# Fitting a helical minibinder to a bacterial ferredoxin domain

How can a helix grip a surface where greasy side chains, charges and exposed backbone lie side by side? Covering the nonpolar parts is generally favorable, but a polar group that loses its water usually needs a new partner. That is the problem posed by this site, made of strands and loops, on a bacterial 4Fe-4S ferredoxin-type domain-containing protein.

Target sequence: MPSKMALVDYKRCHPEKCNSGVCAAALACSHKLLKQEAPYEIPMTDPFLCQGCGDCVRACPLKAIKIVKM

Starting minibinder, 91 residues: SYALEFKKLYKEFQKLIKQLEKLVKKLKKKDKDLAKNYEEMIENLREQAKIMKKMQKEAKSESKEKRIIRMMEKFVKQQQLIVKAMQKKLQ

The two are predicted to dock like this:
């Protein structure tokens, strides 16, 4: 199967607009491939083992995340 | 110092971006649509690096500087893995 990756559009991603600075998309990622190191910081992705479930896309209130084929 | 450590990591990022750009040119010959996804990823990586550079400039504490170094280390490692995976795909 082709690899997949969650890409964060950092022009749309504004952690300061999220509840308590917490990335809901990172919390929704059960595989912990999208992670936030601290509140109010950008989330970062691990490029491997993403299965494209889309939970992060659905959870982001700013619609900043999409799944792409790599 | 943390500033010097960050600068070293940023230089490595710049080297990896150049490698990725060369690989995307090769990928365009095989799969134009996939190459567009990698071009979007490269722009995303540039934006991430810009944000982390600003964070490093604005850091006021040792604990924050250490966290930023850890973030940048993971970021560079991520790009190394992407380059390696892409090279394998283009064999």
């Amino acid at each position: 199967m082709p690899s997949k990756m969650a890409l964060v559009d950092y022009k749309r991603c504004h952690p300061e607009k999220c509840n308590s600075g917490v990335c809901a998309a990172a919390l929704a990622c059960s595989h912990k491939l999208l992670k936030q190191e601290a509140p109010y910081e950008i989330p970062m992705t691990d490029p491997f083992l993403c299965q494209g479930c889309g939970d992060c896309v659905r959870a982001c209130p700013l619609k900043a995340i999409k799944i792409v084929k790599m | 110092s943390y500033a010097l450590e960050f600068k070293k990591l940023y230089k490595e990022f710049q080297k990896l971006i150049k490698q990725l750009e060369k690989l995307v040119k090769k990928l365009k010959k095989k799969d134009k649509d996939l190459a567009k996804n990698y071009e979007e990823m490269i722009e995303n990586l540039r934006e991430q690096a810009k944000i982390m550079k600003k964070m490093q400039k604005e850091a006021k504490s040792e604990s924050k500087e250490k966290r930023i170094i850890r973030m940048m280390e993971k970021f560079v490692k991520q790009q190394q893995l992407i380059v390696k995976a892409m090279q394998k795909k283009l064999q």

The binder's second helix runs along the target's Leu7, Tyr10 and C-terminal Met70, while its third faces Glu37, Glu41 and the loop around Met44. Every structure and binding outcome here is computed rather than measured. Each round changes the template, meaning the best design so far, and is compared with it.

## L81F

What happens when Leu81, on the third helix, becomes aromatic? The design is predicted to bind more tightly. Leucine touched the target's Phe48, whereas phenylalanine rests against its Pro47 and Met70. The broad ring probably spans these nonpolar groups better, although the binder loses some packing against target Glu41. L81F joins the template.

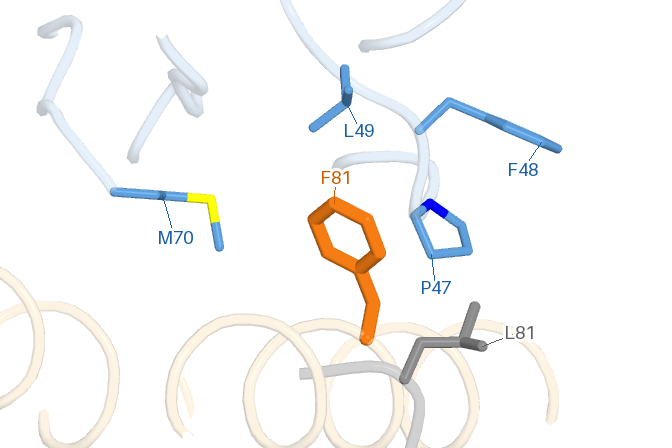
L81F, with the old side chain in gray, the new one in orange, and target Pro47, Phe48, Leu49 and Met70 in blue. Throughout, dashed lines are the polar contacts of just the one model drawn; some don't hold up in repeat predictions, and the text doesn't count them.

## L34V/K64N

Do shorter side chains suit position 34 on the second helix and 64 on the third? The pair comes out behind in the prediction. Valine still meets target Met70, and asparagine gives up the lysine's faint contact with target Glu41. Elsewhere, binder Phe81 leaves target Met70 and binder Arg70 loses its salt bridge to target Glu37. Neither change can be blamed individually.

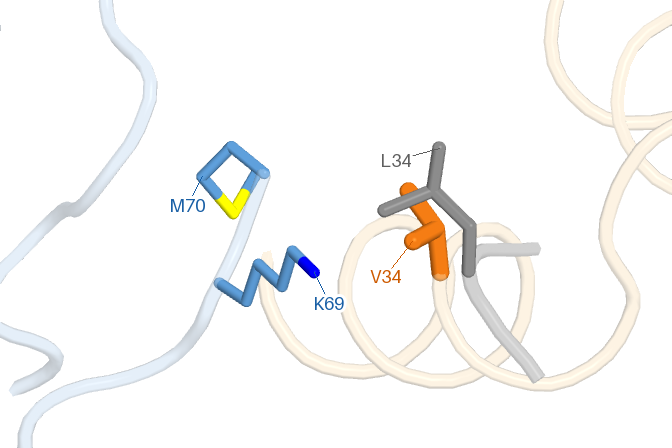
L34V beside target Lys69 and Met70.

## M71K/Q78M

What if the third helix gains a charge at 71 and loses an amide at 78? The result is expected to be a weaker binder. Met71 lay against the target's Glu37, Ile42 and Met44; lysine pairs with target Glu41 but abandons the latter two. Methionine at 78 trades target Met5 and a hydrogen bond to the Thr45 backbone for Pro47. Either loss could matter, and the template stands.

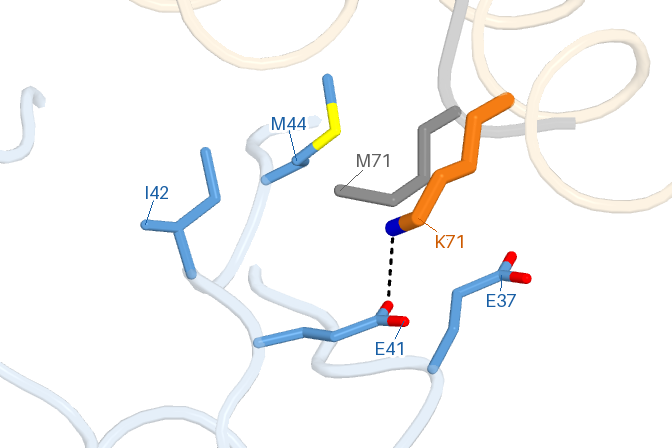
M71K among target Glu37, Glu41, Ile42 and Met44.

## R67F/F81M

Can the third helix take a ring at 67 and a flexible chain at 81? Together they are predicted to destabilize the complex greatly, and the binder shifts position. Phenylalanine cannot keep Arg67's salt bridge to target Glu41, while methionine exchanges the target's Pro47 and Met70 for Met1 and Phe48. Disturbing both ends of the helix's contact surface may explain the movement.

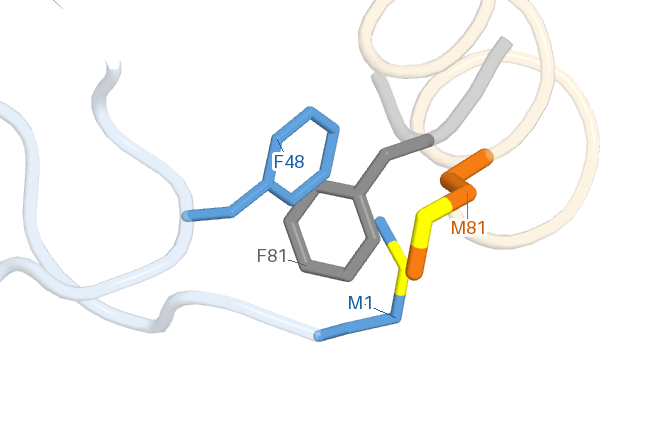
F81M near target Met1 and Phe48, with the old binder laid onto the new pose.

## E40I

Would a hydrophobic residue suit position 40 on the second helix, next to target Leu7? The model predicts weaker binding. Glutamate both leaned on Leu7 and formed a salt bridge with target Lys66, but isoleucine only grazes them. The stiff, branched side chain seems to give up a polar partner without gaining any packing.

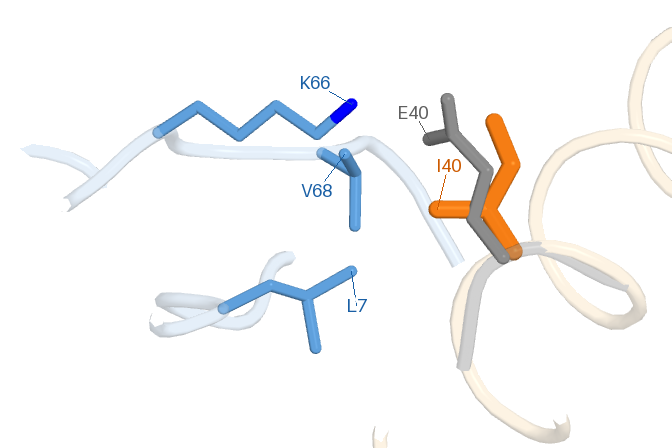
E40I near target Leu7, Lys66 and Val68.

## L34I

Does it matter where the binder's side chain branches at 34? The prediction hardly moves. Isoleucine settles against target Lys69 instead of Met70, apparently an even exchange between similar side chains. The template keeps leucine.

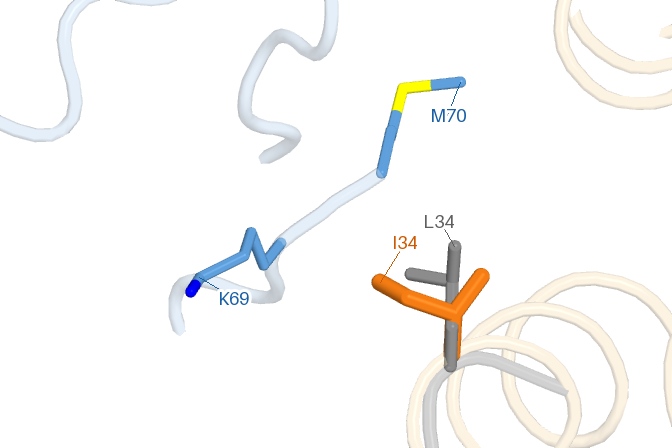
L34I next to target Lys69 and Met70.

## N37W/Q48K

How does the second helix respond to tryptophan at 37 and lysine at 48? This design falls far behind in the prediction, with no reliable bound arrangement. In the template, Asn37 hydrogen-bonds to the backbone of target Lys69, and Gln48 lies against target Tyr10. The added bulk or charge could be disruptive, but there are no trustworthy new contacts to tell us which.

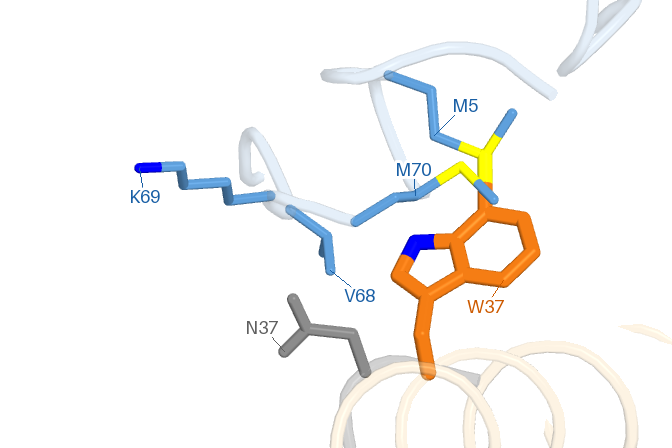
N37W with target Met5, Val68, Lys69 and Met70.

## Q78M

What does methionine at 78 do by itself? Predicted binding is about the same. The hydrogen bond to the target's Thr45 backbone disappears, but methionine spreads over its Met5, Thr45, Asp46 and Pro47, which plausibly compensates. This points to M71K as the liability in the earlier pair. Gln78 stays.

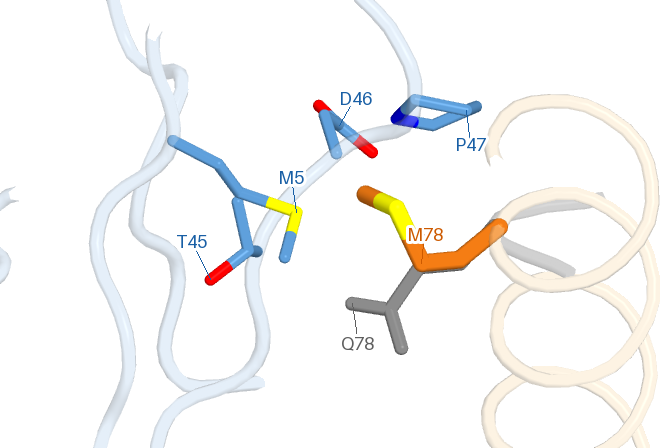
Q78M against target Met5, Thr45, Asp46 and Pro47.

## N37L/Q48M

Can nonpolar residues replace the second helix's amides at 37 and 48? The variant is predicted to bind more weakly. Methionine maintains contact with target Tyr10, but leucine rests on target Val68 and cannot hydrogen-bond to the Lys69 backbone. Binder Leu34 and Tyr38 also release target Met70. A looser hold on the target's tail is a plausible cause, though the changes were not tested separately.

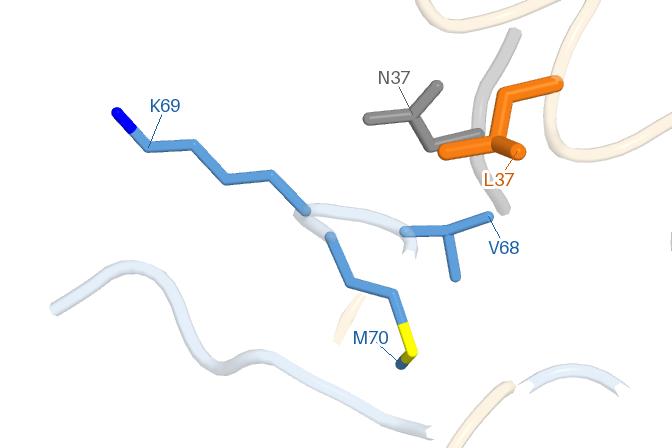
N37L by target Val68, Lys69 and Met70.

## F75Y/Q78R

What about a hydroxyl at 75 and a long, charged side chain at 78, both on the third helix? The combination is predicted to destabilize the complex. Tyrosine touches target Met44 just as phenylalanine did. Arginine hydrogen-bonds to target Thr45 and reaches Pro47, but loses glutamine's contacts with Met5 and the Thr45 backbone. Either new polar group may be costly in these largely nonpolar surroundings.

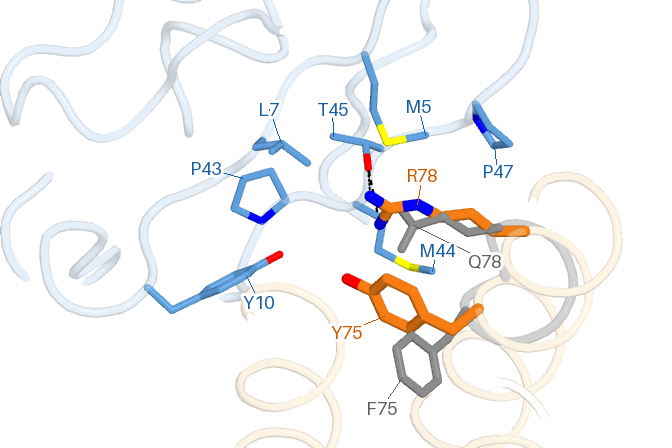
F75Y/Q78R with target residues including Met5, Met44, Thr45 and Pro47.

## A85G

How much does one methyl group near the end of the third helix matter? Without it, the design is expected to be a weaker binder. Alanine only brushed target Met70, and glycine makes no lasting contact. However, binder Gln78 also loses target Met5, and binder Phe81 loses target Met70. Glycine's flexibility may loosen the helix that supports them.

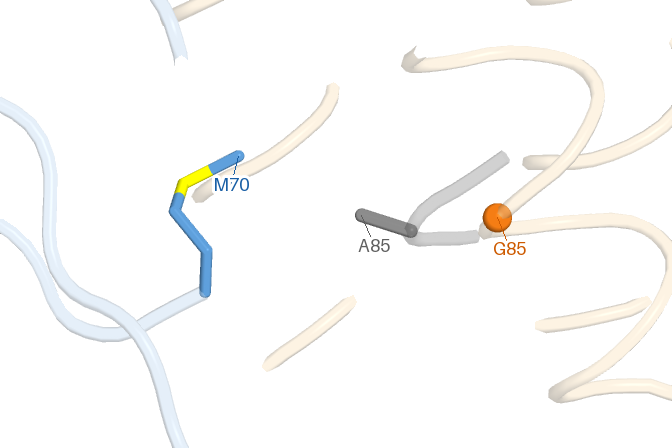
A85G opposite target Met70.

## E40Q

Does the binder need a charge at 40? Removing it leaves the prediction essentially level. Glutamine replaces the salt bridge to target Lys66 with a hydrogen bond and no longer leans on target Leu7. Set beside the isoleucine result, this suggests that a polar partner for Lys66 matters more than charge itself. Glu40 remains.

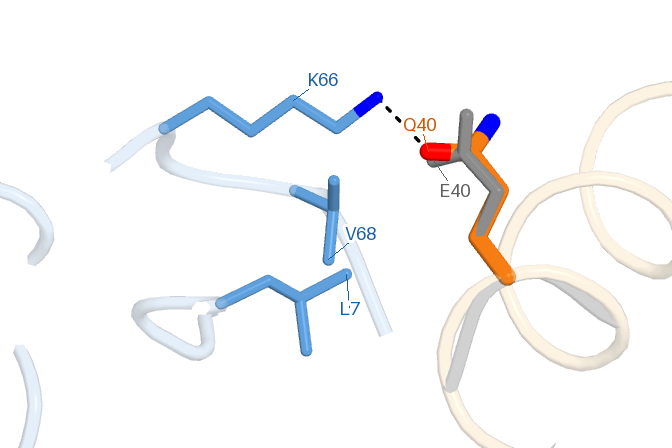
E40Q near target Leu7, Lys66 and Val68.

## E47Q/K77R

What follows from an amide at 47 on the second helix and arginine at 77 on the third? The pair comes out ahead in the prediction. Glutamate only skimmed the target's Tyr10 and Lys11, whereas glutamine, which can donate a hydrogen bond, engages the Tyr10 backbone. Arginine, like the lysine before it, scarcely reaches target Pro47. The new bond is the more visible explanation, but neither change is isolated, and both enter the template.

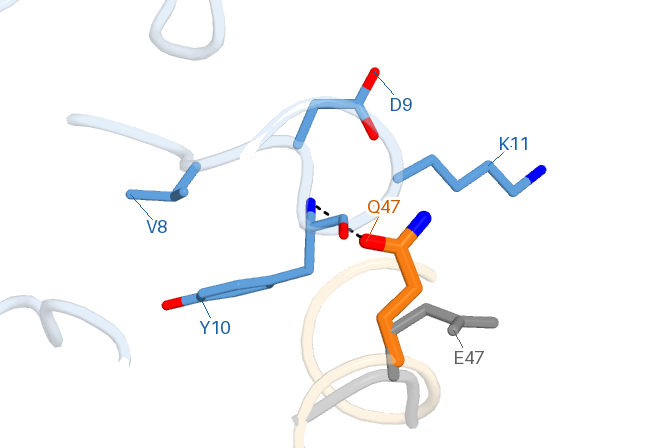
E47Q alongside target Val8, Asp9, Tyr10 and Lys11.

## N44L/M52E

Can the second helix accept leucine at 44 and glutamate at 52? The model predicts much weaker binding. Asn44 hydrogen-bonded to the backbone of target Val8; leucine covers the target's Leu7, Val8 and Asp9 without supplying that bond. Position 52 stays marginal, now with a charge near target Ile42 and Met44. Salt bridges from binder Lys64 and Arg70 vanish too. Unpartnered backbone is a likely cost, though the glutamate may contribute.

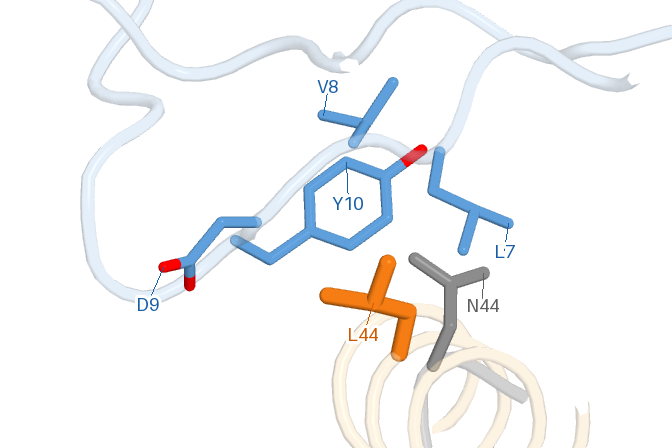
N44L over target Leu7, Val8, Asp9 and Tyr10.

## M71K/Q78M

How does this pair fare on the updated template? It again comes out behind in the prediction. Lys71 forms salt bridges with target Glu37 and Glu41 and keeps Met44, but loses Ile42. Met78 touches target Met5 and Pro47 without the Thr45 hydrogen bond. Meanwhile, binder Lys64 loses its bridge to target Glu41, and binder Lys74 sits near the like-charged target Lys35. New ion pairs apparently cannot repay the lost packing and displaced neighbors.

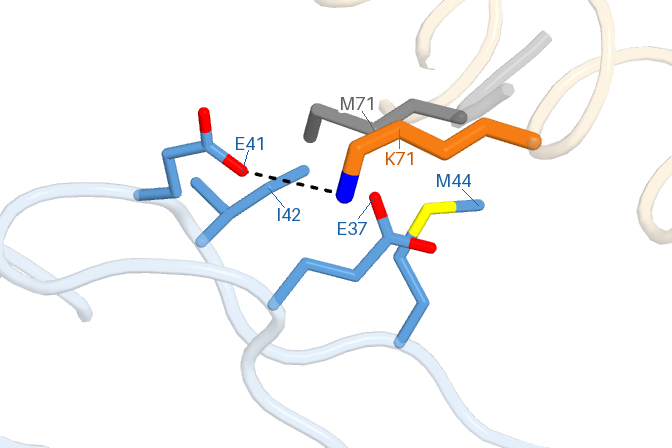
M71K with target Glu37, Glu41, Ile42 and Met44.

## K74H

What does histidine do in place of Lys74 on the third helix? It is predicted to stabilize the complex. Lysine formed a salt bridge with target Glu37, while histidine lies against target Met44 and hydrogen-bonds to the Thr45 backbone. Its compact, polar ring seems to satisfy both sides of this loop's chemistry, and binder Arg70 still attends to target Glu37. K74H is carried forward.

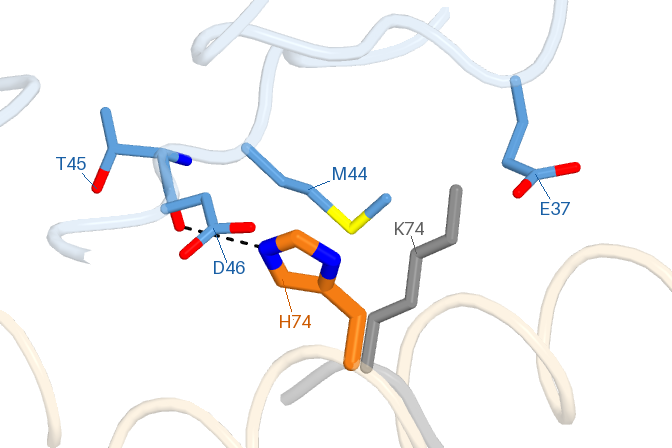
K74H amid target Glu37, Met44, Thr45 and Asp46.

## Q47N/I51A

Can positions 47 and 51 on the second helix be shortened? The result is expected to be a far weaker binder, and its placement shifts. Asparagine still touches target Tyr10 but lacks glutamine's hydrogen bonds to target Asp9 and the Tyr10 backbone. Alanine retains target Ile42 while losing Tyr10. Reach probably matters around this tyrosine, although the share of each change is unknown.

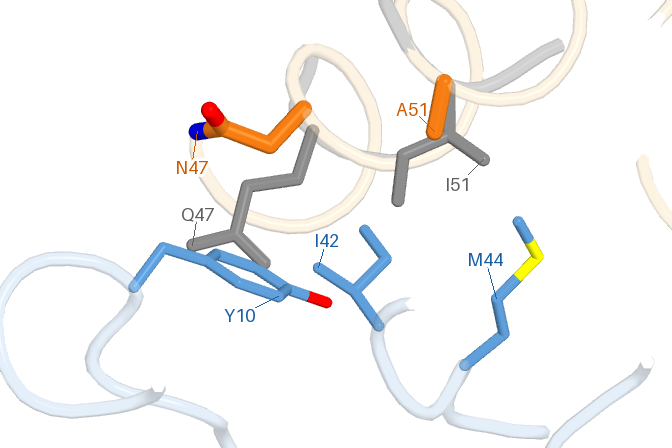
Q47N/I51A near target Tyr10, Ile42 and Met44, with the old binder laid onto the new pose.

## Q78Y

Is there room for an aromatic ring at binder position 78? Tyrosine is predicted to destabilize the complex severely. It keeps contact with target Met5 but loses glutamine's hydrogen bonds to Thr45, and binder Gln47 parts from target Asp9. Since methionine was tolerated on an earlier template, lost hydrogen bonding is probably only part of the cause. The rigid ring seems unable to follow the loop as methionine did.

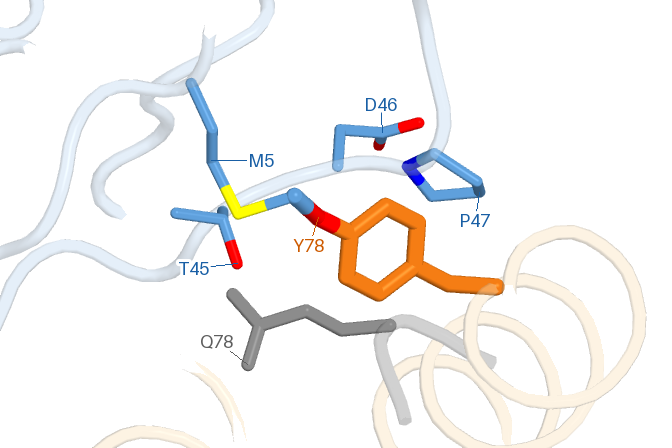
Q78Y facing target Met5, Thr45, Asp46 and Pro47.

## What this target wants

The best design carries E47Q/K74H/K77R/L81F. It comes out far ahead of the start in the prediction, with a confidently modelled interface.

Final sequence: SYALEFKKLYKEFQKLIKQLEKLVKKLKKKDKDLAKNYEEMIENLRQQAKIMKKMQKEAKSESKEKRIIRMMEHFVRQQQFIVKAMQKKLQ

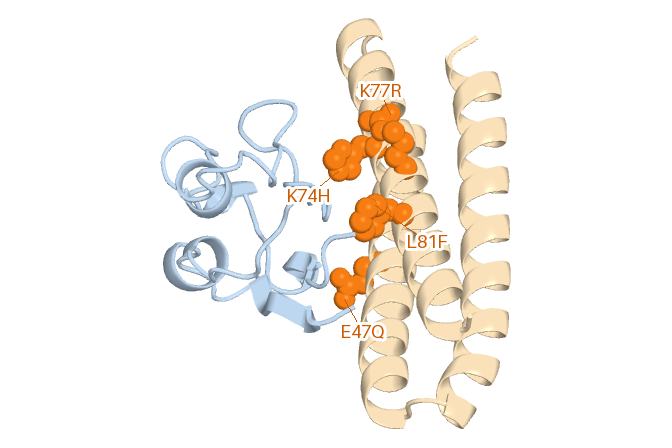
The final complex, with the target in pale blue, the binder in pale orange and the changed side chains as orange spheres.

The predictions favor polar side chains that reach the target's exposed backbone: binder Asn37 to Lys69, Asn44 to Val8, Gln47 to Tyr10, and His74 and Gln78 to Thr45. Position 78 also tolerated flexible methionine.

Between these, they favor nonpolar cover. Binder Met41 lies across the target's Met5, Leu7, Val68 and Met70, and Ile51 meets its Tyr10 and Ile42. Binder Met71 and Phe75 cover the target's Ile42 and Met44, while an aromatic ring at 81 spans its Pro2, Pro47, Phe48 and Met70. Around the edge, the favored design offers target Lys66 a polar partner at 40 and meets target Glu37 and Glu41 with binder Lys64, Arg67 and Arg70.

The predictions argue against isoleucine at 40, tyrosine at 78, glycine at 85 and probably lysine at 71. On the less certain evidence of paired changes, they also discourage replacing Asn37, Asn44 or Arg67 with nonpolar residues, or shortening the side chains around target Tyr10.